# A minibinder against a cyanobacterial PAS domain

The target is a PAS domain S-box protein from Cyanobacteriota, possibly one domain of a longer chain. Its binding site spans several strands and the neighbouring helices and loops, and mixes hydrophobic and polar side chains.

Target sequence: MKTLQQMKAEIDLPVLMTDNQGLIIYVNDAFQFVFGWTEAEIIGQTLEAVIPSSFHDSHHLGFSRFAMTEQPTVLNHPLQLKAVRSDGSEIDAEHFITAEKQEGEWIFGAILRPL

Starting binder sequence: SEREFRRYSRRFSRLMARLAEAVPPGDDEPLERGSAIFWLFLAGRGEPEVDADAFQRELERLVEEVRRR

The predicted pose of the binder on its target:
């Protein structure tokens, strides 16, 4: 499992990090190239800007049903979620998610592998 | 509401801390599962269909599962 520091070293795959409020605090160069936002445009936005929760209703009957009905082993695999680029286009991506407690707060990181 | 979202986020943060304390050294799988649950909650911010209590129950269930190992 990668640490957040190791994720910041990732150069080939898009990386996105948020605080525990879902506000984007870090993206790498690969994210900017693949998704089209610059750091200046995306830092401070909420995670929903990239991963709109409305995209998941048609596939999983809502987040609450997904969370309640999925087997724990399913969550051991990368999550396949729709995401959106800066131009509004949709992309399917695998999400490899981790979290670390930093300075008293949980920070979340995801590697977003385009499908 | 924004106030409700922050309350849930604080609860989830505390549950993640309990999970991290309970996880055996070298076993990252439970923390990855907890992170995914919390990530999906965060991705649902502002979505009226999101049932934050369901995510909370799943994270609580995970903490209890790890404590029994």
């Amino acid at each position: 499992m990668k640490t957040l520091q190791q994720m910041k070293a990732e150069i080939d795959l898009p990386v996105l990090m948020t605080d525990n409020q879902g506000l984007i605090i870090y993206v790498n160069d690969a994210f900017q190239f693949v998704f089209g936002w610059t750091e200046a445009e995306i830092i401070g936005q909420t995670l929903e800007a990239v991963i709109p929760s409305s995209f998941h209703d048609s596939h999983h009957l809502g987040f609450s049903r997904f969370a309640m009905t999925e087997q724990p082993t399913v969550l051991n695999h990368p999550l396949q979620l729709k995401a959106v680029r800066s131009d509004g286009s949709e992309i399917d991506a695998e999400h490899f998610i981790t979290a670390e407690k930093q300075e008293g707060e949980w920070i979340f990181g995801a590697i977003l592998r385009p499908l | 509401s924004e106030r409700e979202f922050r309350r849930y986020s604080r609860r989830f943060s505390r549950l993640m801390a309990r999970l991290a304390e309970a996880v055996p050294p070298g076993d990252d799988e439970p923390l990855e599962r907890g992170s995914a649950i919390f990530w999906l909650f965060l991705a649902g911010r502002g979505e009226p269909e999101v049932d934050a209590d369901a995510f909370q129950r799943e994270l609580e269930r995970l903490v209890e599962e790890v404590r029994r190992r």

The 69-residue binder has three helices and meets the target through helix 1, helix 2 and the loop after helix 2. All structures and binding outcomes here are computed by a model, and none is measured. Each step makes one or two substitutions in the template, meaning the best design so far, and is judged against it.

## Helix 2 and the adjoining loop

Step 1. What happens on changing the binder's arginine 45 to leucine and alanine 54 to tyrosine?

Result: Computed binding goes down sharply, and the template stays. Binder Arg45, in the loop, donates a hydrogen bond to the backbone of target Gln21, which a leucine side chain cannot do. Ala54, in binder helix 3, has no steady target contact. The variant cannot be placed reliably, so the lost bond is only a plausible cause.

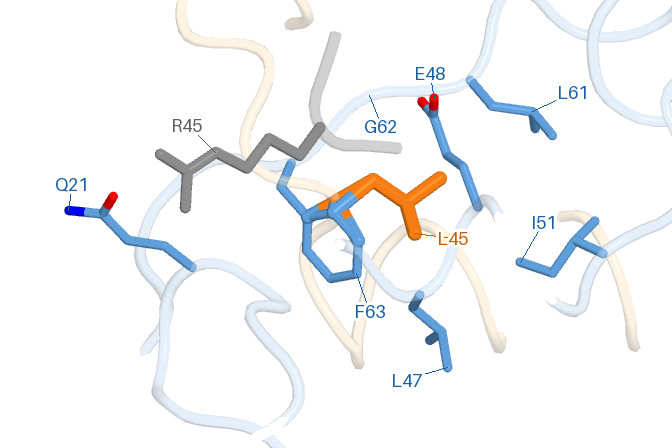
Arginine 45 to leucine, with the old side chain gray, the new one orange, and target residues including Gln21, Leu47 and Glu48 blue. Only one of the repeated predictions is pictured each time, with dashes for its possible hydrogen bonds; the text follows the consensus of the predictions, so the two can differ.

Step 2. How does the binder fare with leucine 31 to phenylalanine and glutamate 58 to tryptophan?

Result: It comes out far behind in the prediction. Binder Leu31 in helix 2 only grazes target Ala99, as Glu58 in helix 3 does target Met68. With both aromatic replacements, no dependable binding arrangement emerges. The rings may not fit, but neither can be blamed alone.

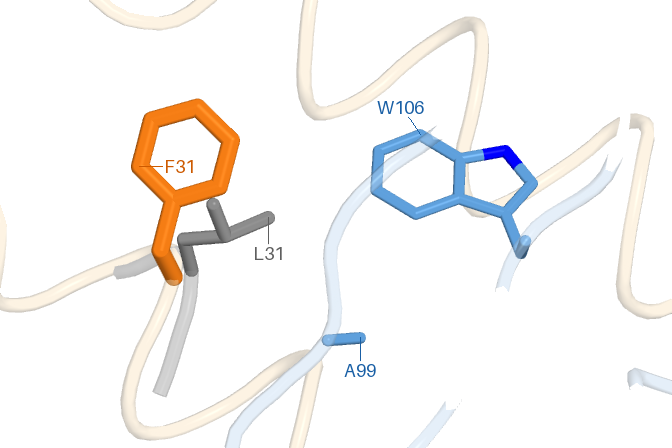
Leucine 31 to phenylalanine, overlaid on the template's pose beside target Ala99 and Trp106.

Step 3. What follows from changing serine 35 to methionine and glutamate 47 to arginine?

Result: The variant is predicted to bind more tightly and becomes the template. In binder helix 2, Ser35 lies against target Ile97 and Thr98 and hydrogen bonds to the Ala99 backbone. Met35 gives up that bond and rests on target Met1, Thr98 and Ala99.

In the binder loop, Glu47 hydrogen bonds to target Ser53 but sits near the like charge of Glu48. Arg47 instead bonds to the backbones of target Ile51 and Pro52 and lies along Ile51, Ser53 and Phe55. Relief of charge repulsion may contribute, though this step cannot separate the two substitutions.

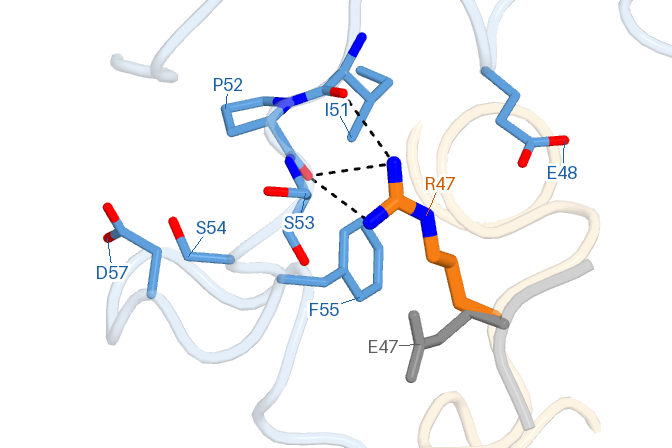
Glutamate 47 to arginine, with target Glu48, Ile51, Pro52, Ser53 and Phe55.

Step 4. What is the effect of tryptophan 39 to isoleucine with glycine 44 to methionine?

Result: This is a much poorer predicted binder, and the template is kept. From binder helix 2, Trp39 reaches target Leu16, Leu47, His95, Ile97, Phe108 and Ala110, while Gly44 just brushes target Phe55. The variant finds no convincing position. Isoleucine is probably too small for this largely hydrophobic pocket, and methionine could add crowding.

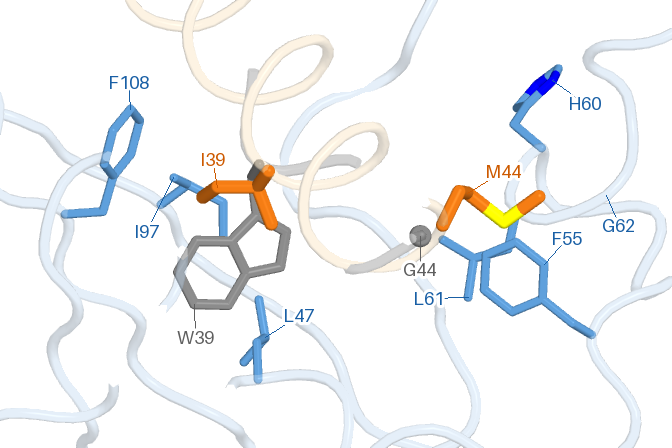
Tryptophan 39 to isoleucine and glycine 44 to methionine, overlaid on the template's pose near target Leu47, Phe55, Ile97 and Phe108.

## Around the target's strands and its Asn20 loop

Step 5. Does anything change with serine 9 to arginine and methionine 35 to alanine?

Result: Computed binding stays about level, and neither is adopted. In binder helix 1, Ser9 hydrogen bonds to target Gln21 and the Asn20 backbone; Arg9 bonds to Asn20 and leans on both, while binder Ser13 loses its bond to Asn20. Binder Ala35 still meets target Thr98 and Ala99, trading Met1 for Phe108. Gains and losses may cancel.

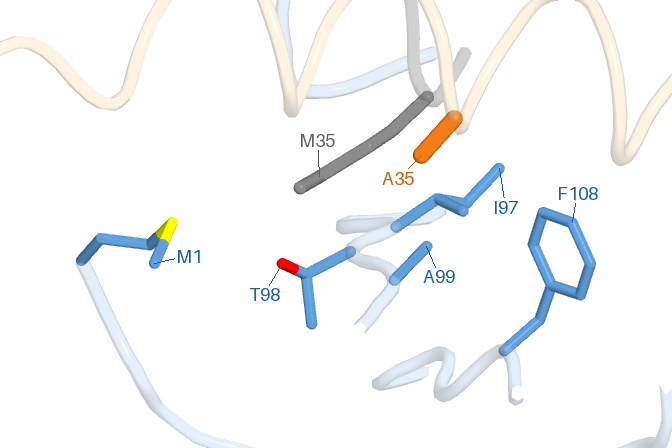
Methionine 35 to alanine, with target Met1, Thr98, Ala99 and Phe108.

Step 6. What do phenylalanine 38 to tryptophan and glutamate 49 to valine do together?

Result: The variant is far inferior by the score. In binder helix 2, Trp38 keeps phenylalanine's contact with target Phe108 and adds Trp106. In the loop, Val49 loses glutamate's contacts with target Phe55 and His56. The hydrogen bonds from binder Ser9 to target Gln21 and from Ser13 to Asn20 also go, although Ser13 gains one to Trp106. The larger ring may disturb helix 1, but the loop's loss could matter as much.

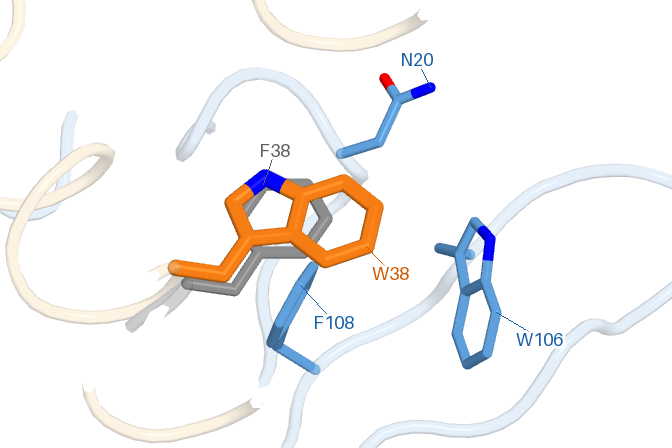
Phenylalanine 38 to tryptophan, with target Asn20, Trp106 and Phe108.

Step 7. How does arginine 45 to methionine fare on its own?

Result: The design is predicted to bind far more weakly. Binder Arg45 bonds to the backbone of target Gln21 and rests against Thr46, whereas the methionine variant cannot be positioned with confidence. Methionine is also long and flexible, which suggests that arginine's charged, hydrogen-bonding tip is what counts.

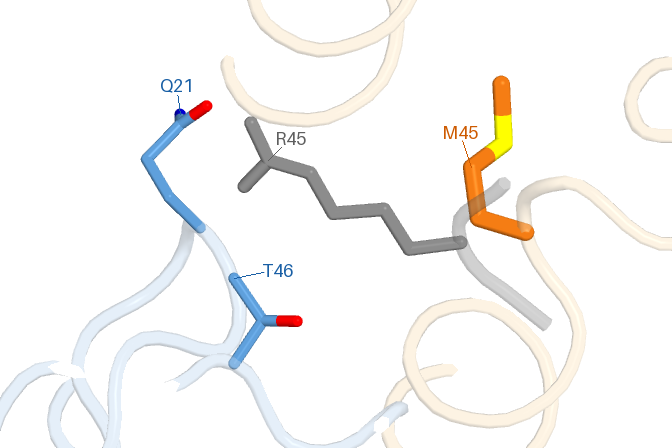
Arginine 45 to methionine, overlaid on the template's pose beside target Gln21 and Thr46.

Step 8. What comes of changing alanine 17 to aspartate?

Result: Computed binding goes up, and this variant is the new template. Ala17, in binder helix 1, hardly reaches target Lys101 and Trp106. Asp17 forms a salt bridge with the lysine and a hydrogen bond with the tryptophan. A carboxylate suits both a positive charge and a hydrogen-bond donor, which likely explains the gain.

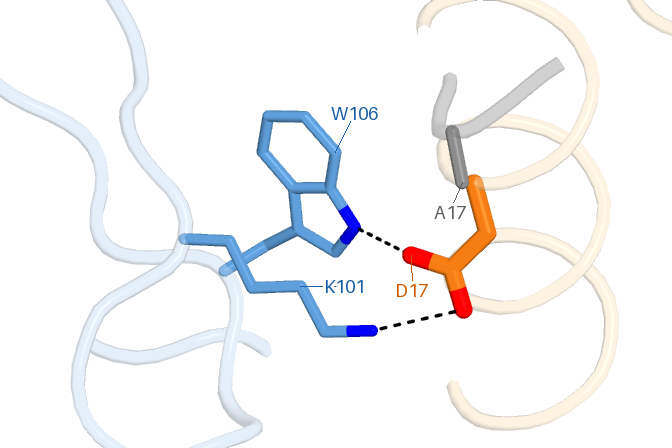
Alanine 17 to aspartate, with target Lys101 and Trp106.

Step 9. What happens when glutamate 29 to leucine accompanies arginine 45 to methionine?

Result: The pair falls far behind in the prediction. In binder helix 2, Glu29 has no steady partner, and Leu29 only skims target Thr73 and Leu75. Met45 loses arginine's hold on target Gln21 and Thr46 and merely brushes Glu48. The binder shifts, and its Trp39 loses contact with target His95. Given step 7, losing the arginine could suffice.

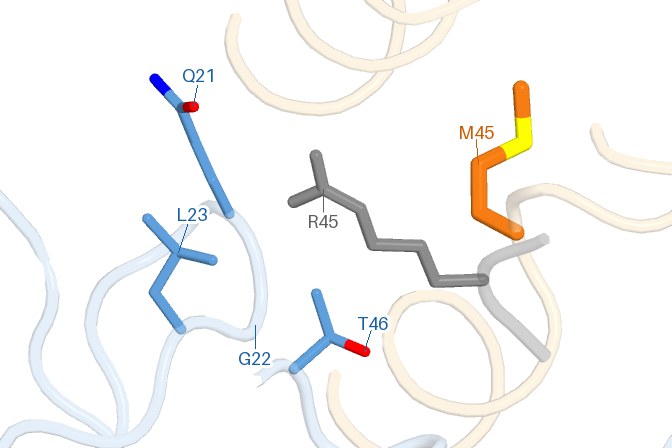
Arginine 45 to methionine, with target Gln21, Gly22, Leu23 and Thr46.

Step 10. How do methionine 16 to phenylalanine and methionine 35 to alanine compare with the template?

Result: The variant is roughly equal by the score and is not carried forward. In binder helix 1, Phe16 keeps methionine's contact with target Trp106 and adds Ala99. Binder Ala35 keeps target Thr98 and gains Phe108 but loses Met1 and Ala99. As in step 5, a long side chain at position 35 seems dispensable, unless the accompanying substitution compensates.

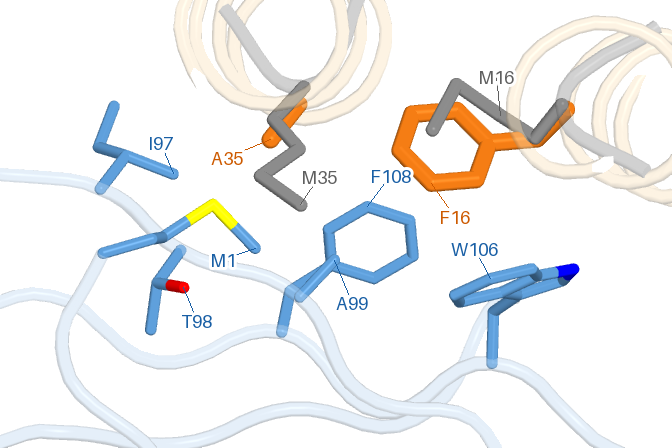
Methionine 35 to alanine and methionine 16 to phenylalanine, with target Met1, Thr98, Ala99, Trp106 and Phe108.

## Helix 1 and the contacts near target Phe55

Step 11. What does serine 13 to phenylalanine do?

Result: It yields a far poorer predicted binder. Ser13, in binder helix 1, hydrogen bonds to target Asn20. Phe13 loses that bond and lies against target Lys101, Gly104, Glu105 and Trp106. Touching more residues need not help: the bulky ring probably fits this largely polar spot badly.

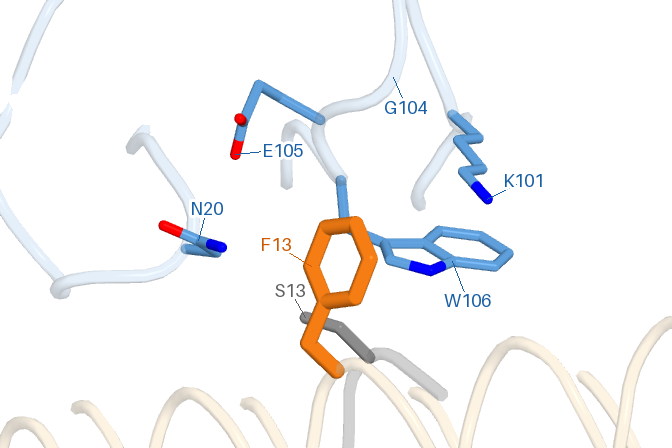
Serine 13 to phenylalanine, with target Asn20, Lys101, Gly104, Glu105 and Trp106.

Step 12. Where do methionine 16 to glutamine and valine 50 to isoleucine leave the design?

Result: It is predicted to bind more weakly, so the template stands. Binder Gln16 rests on target Trp106 as methionine does. In the loop, Ile50 reaches target Phe55, where valine has no steady contact. These contacts do not explain the decline, though a polar amide may suit the tryptophan ring less well.

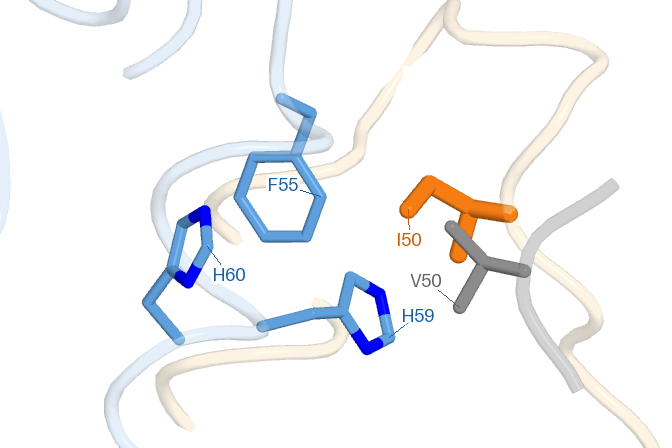
Valine 50 to isoleucine, with target Phe55, His59 and His60.

## The hydrophobic pocket and the surrounding surface

Step 13. What is the effect of tryptophan 39 to isoleucine alone?

Result: Computed binding drops steeply. Binder Ile39 retains target Leu47 and Phe108 but no longer reaches Leu16, His95, Ile97 or Ala110. The binder moves, and its Leu40 parts from target Leu79. The broad indole ring appears to anchor helix 2 in a way the smaller branched chain cannot.

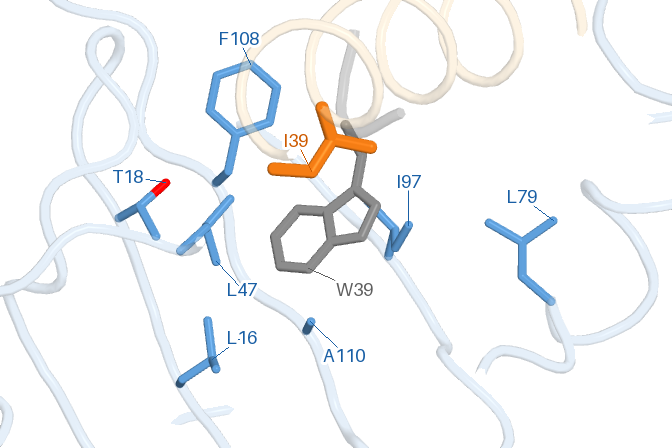
Tryptophan 39 to isoleucine, with target Leu16, Leu47, Ile97, Phe108 and Ala110.

Step 14. How does the design respond to phenylalanine 5 to tyrosine?

Result: It comes out about even in the prediction, and phenylalanine stays. In binder helix 1, either ring lies against target Gln21, and tyrosine adds a hydrogen bond to that residue's backbone. The bond may do little more than replace one with water.

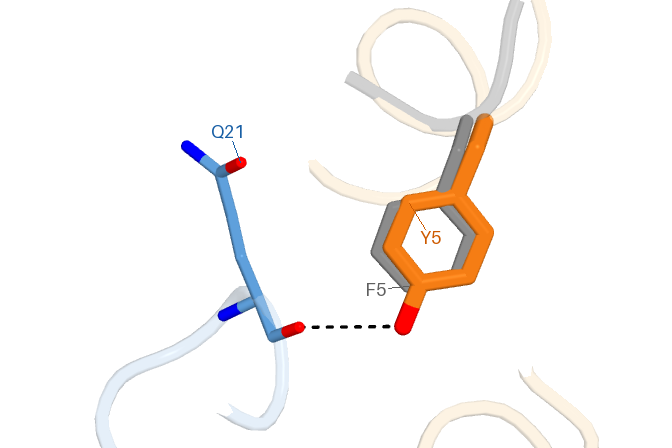
Phenylalanine 5 to tyrosine, with target Gln21.

Step 15. What follows from serine 13 to alanine with phenylalanine 55 to leucine?

Result: Predicted binding is little changed, and the template remains. Binder Ala13 loses serine's bond to target Asn20 and only grazes Asn20 and Trp106. In binder helix 3, Phe55 scarcely meets target His60, while Leu55 settles against Met68. Read alongside step 11, this suggests that small size matters more at position 13 than the bond, although the leucine could mask a loss.

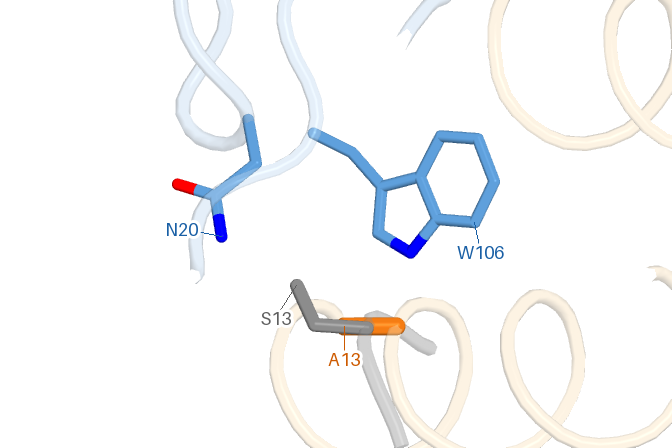
Serine 13 to alanine, with target Asn20 and Trp106.

Step 16. What comes of alanine 43 to isoleucine with phenylalanine 55 to leucine?

Result: The variant is superior by the score, and both substitutions are kept. In binder helix 2, Ile43 retains alanine's contact with target Ile51 and extends to Leu81. Binder Leu55 has no steady contact here. Binder Trp39 now hydrogen bonds to target His95 instead of packing against it. Fuller hydrophobic packing by Ile43 is a plausible explanation, but that substitution is never tested alone.

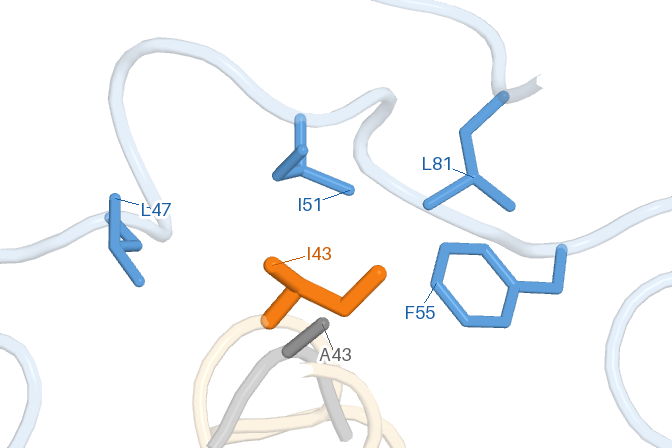
Alanine 43 to isoleucine, with target Leu47, Ile51, Phe55 and Leu81.

## The whole interface

The best design is that of step 16, which is predicted to bind far more tightly than the start. It carries alanine 17 to aspartate, serine 35 to methionine, alanine 43 to isoleucine, glutamate 47 to arginine and phenylalanine 55 to leucine.

Final binder sequence: SEREFRRYSRRFSRLMDRLAEAVPPGDDEPLERGMAIFWLFLIGRGRPEVDADALQRELERLVEEVRRR

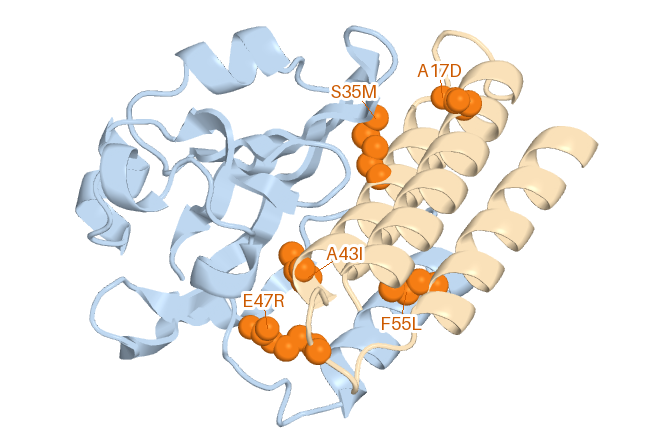
The whole final complex, with the target pale blue, the binder pale orange, and side chains that differ from the start as orange spheres.

The predictions favor a binder with two anchors. One is a large aromatic side chain, Trp39, in the pocket formed by target Leu47, His95, Ile97, Phe108 and Ala110. The other is Arg45, which bonds to the backbone of target Gln21 and, in the final design, forms a salt bridge with Glu48.

On binder helix 1, they favor aspartate at 17, facing target Lys101 and Trp106, and a small residue at 13. Paired substitutions give less certain support to a hydrophobic residue at 16, isoleucine at 43, and arginine rather than glutamate at 47, near target Glu48. Binder position 35 appears to accept methionine or alanine, and position 5 takes phenylalanine or tyrosine.

The predictions argue against shrinking binder Trp39, making position 45 hydrophobic, or placing a bulky ring at 13. Larger aromatics at 31, 38 and 58 also call for caution, although each appears only as part of a pair.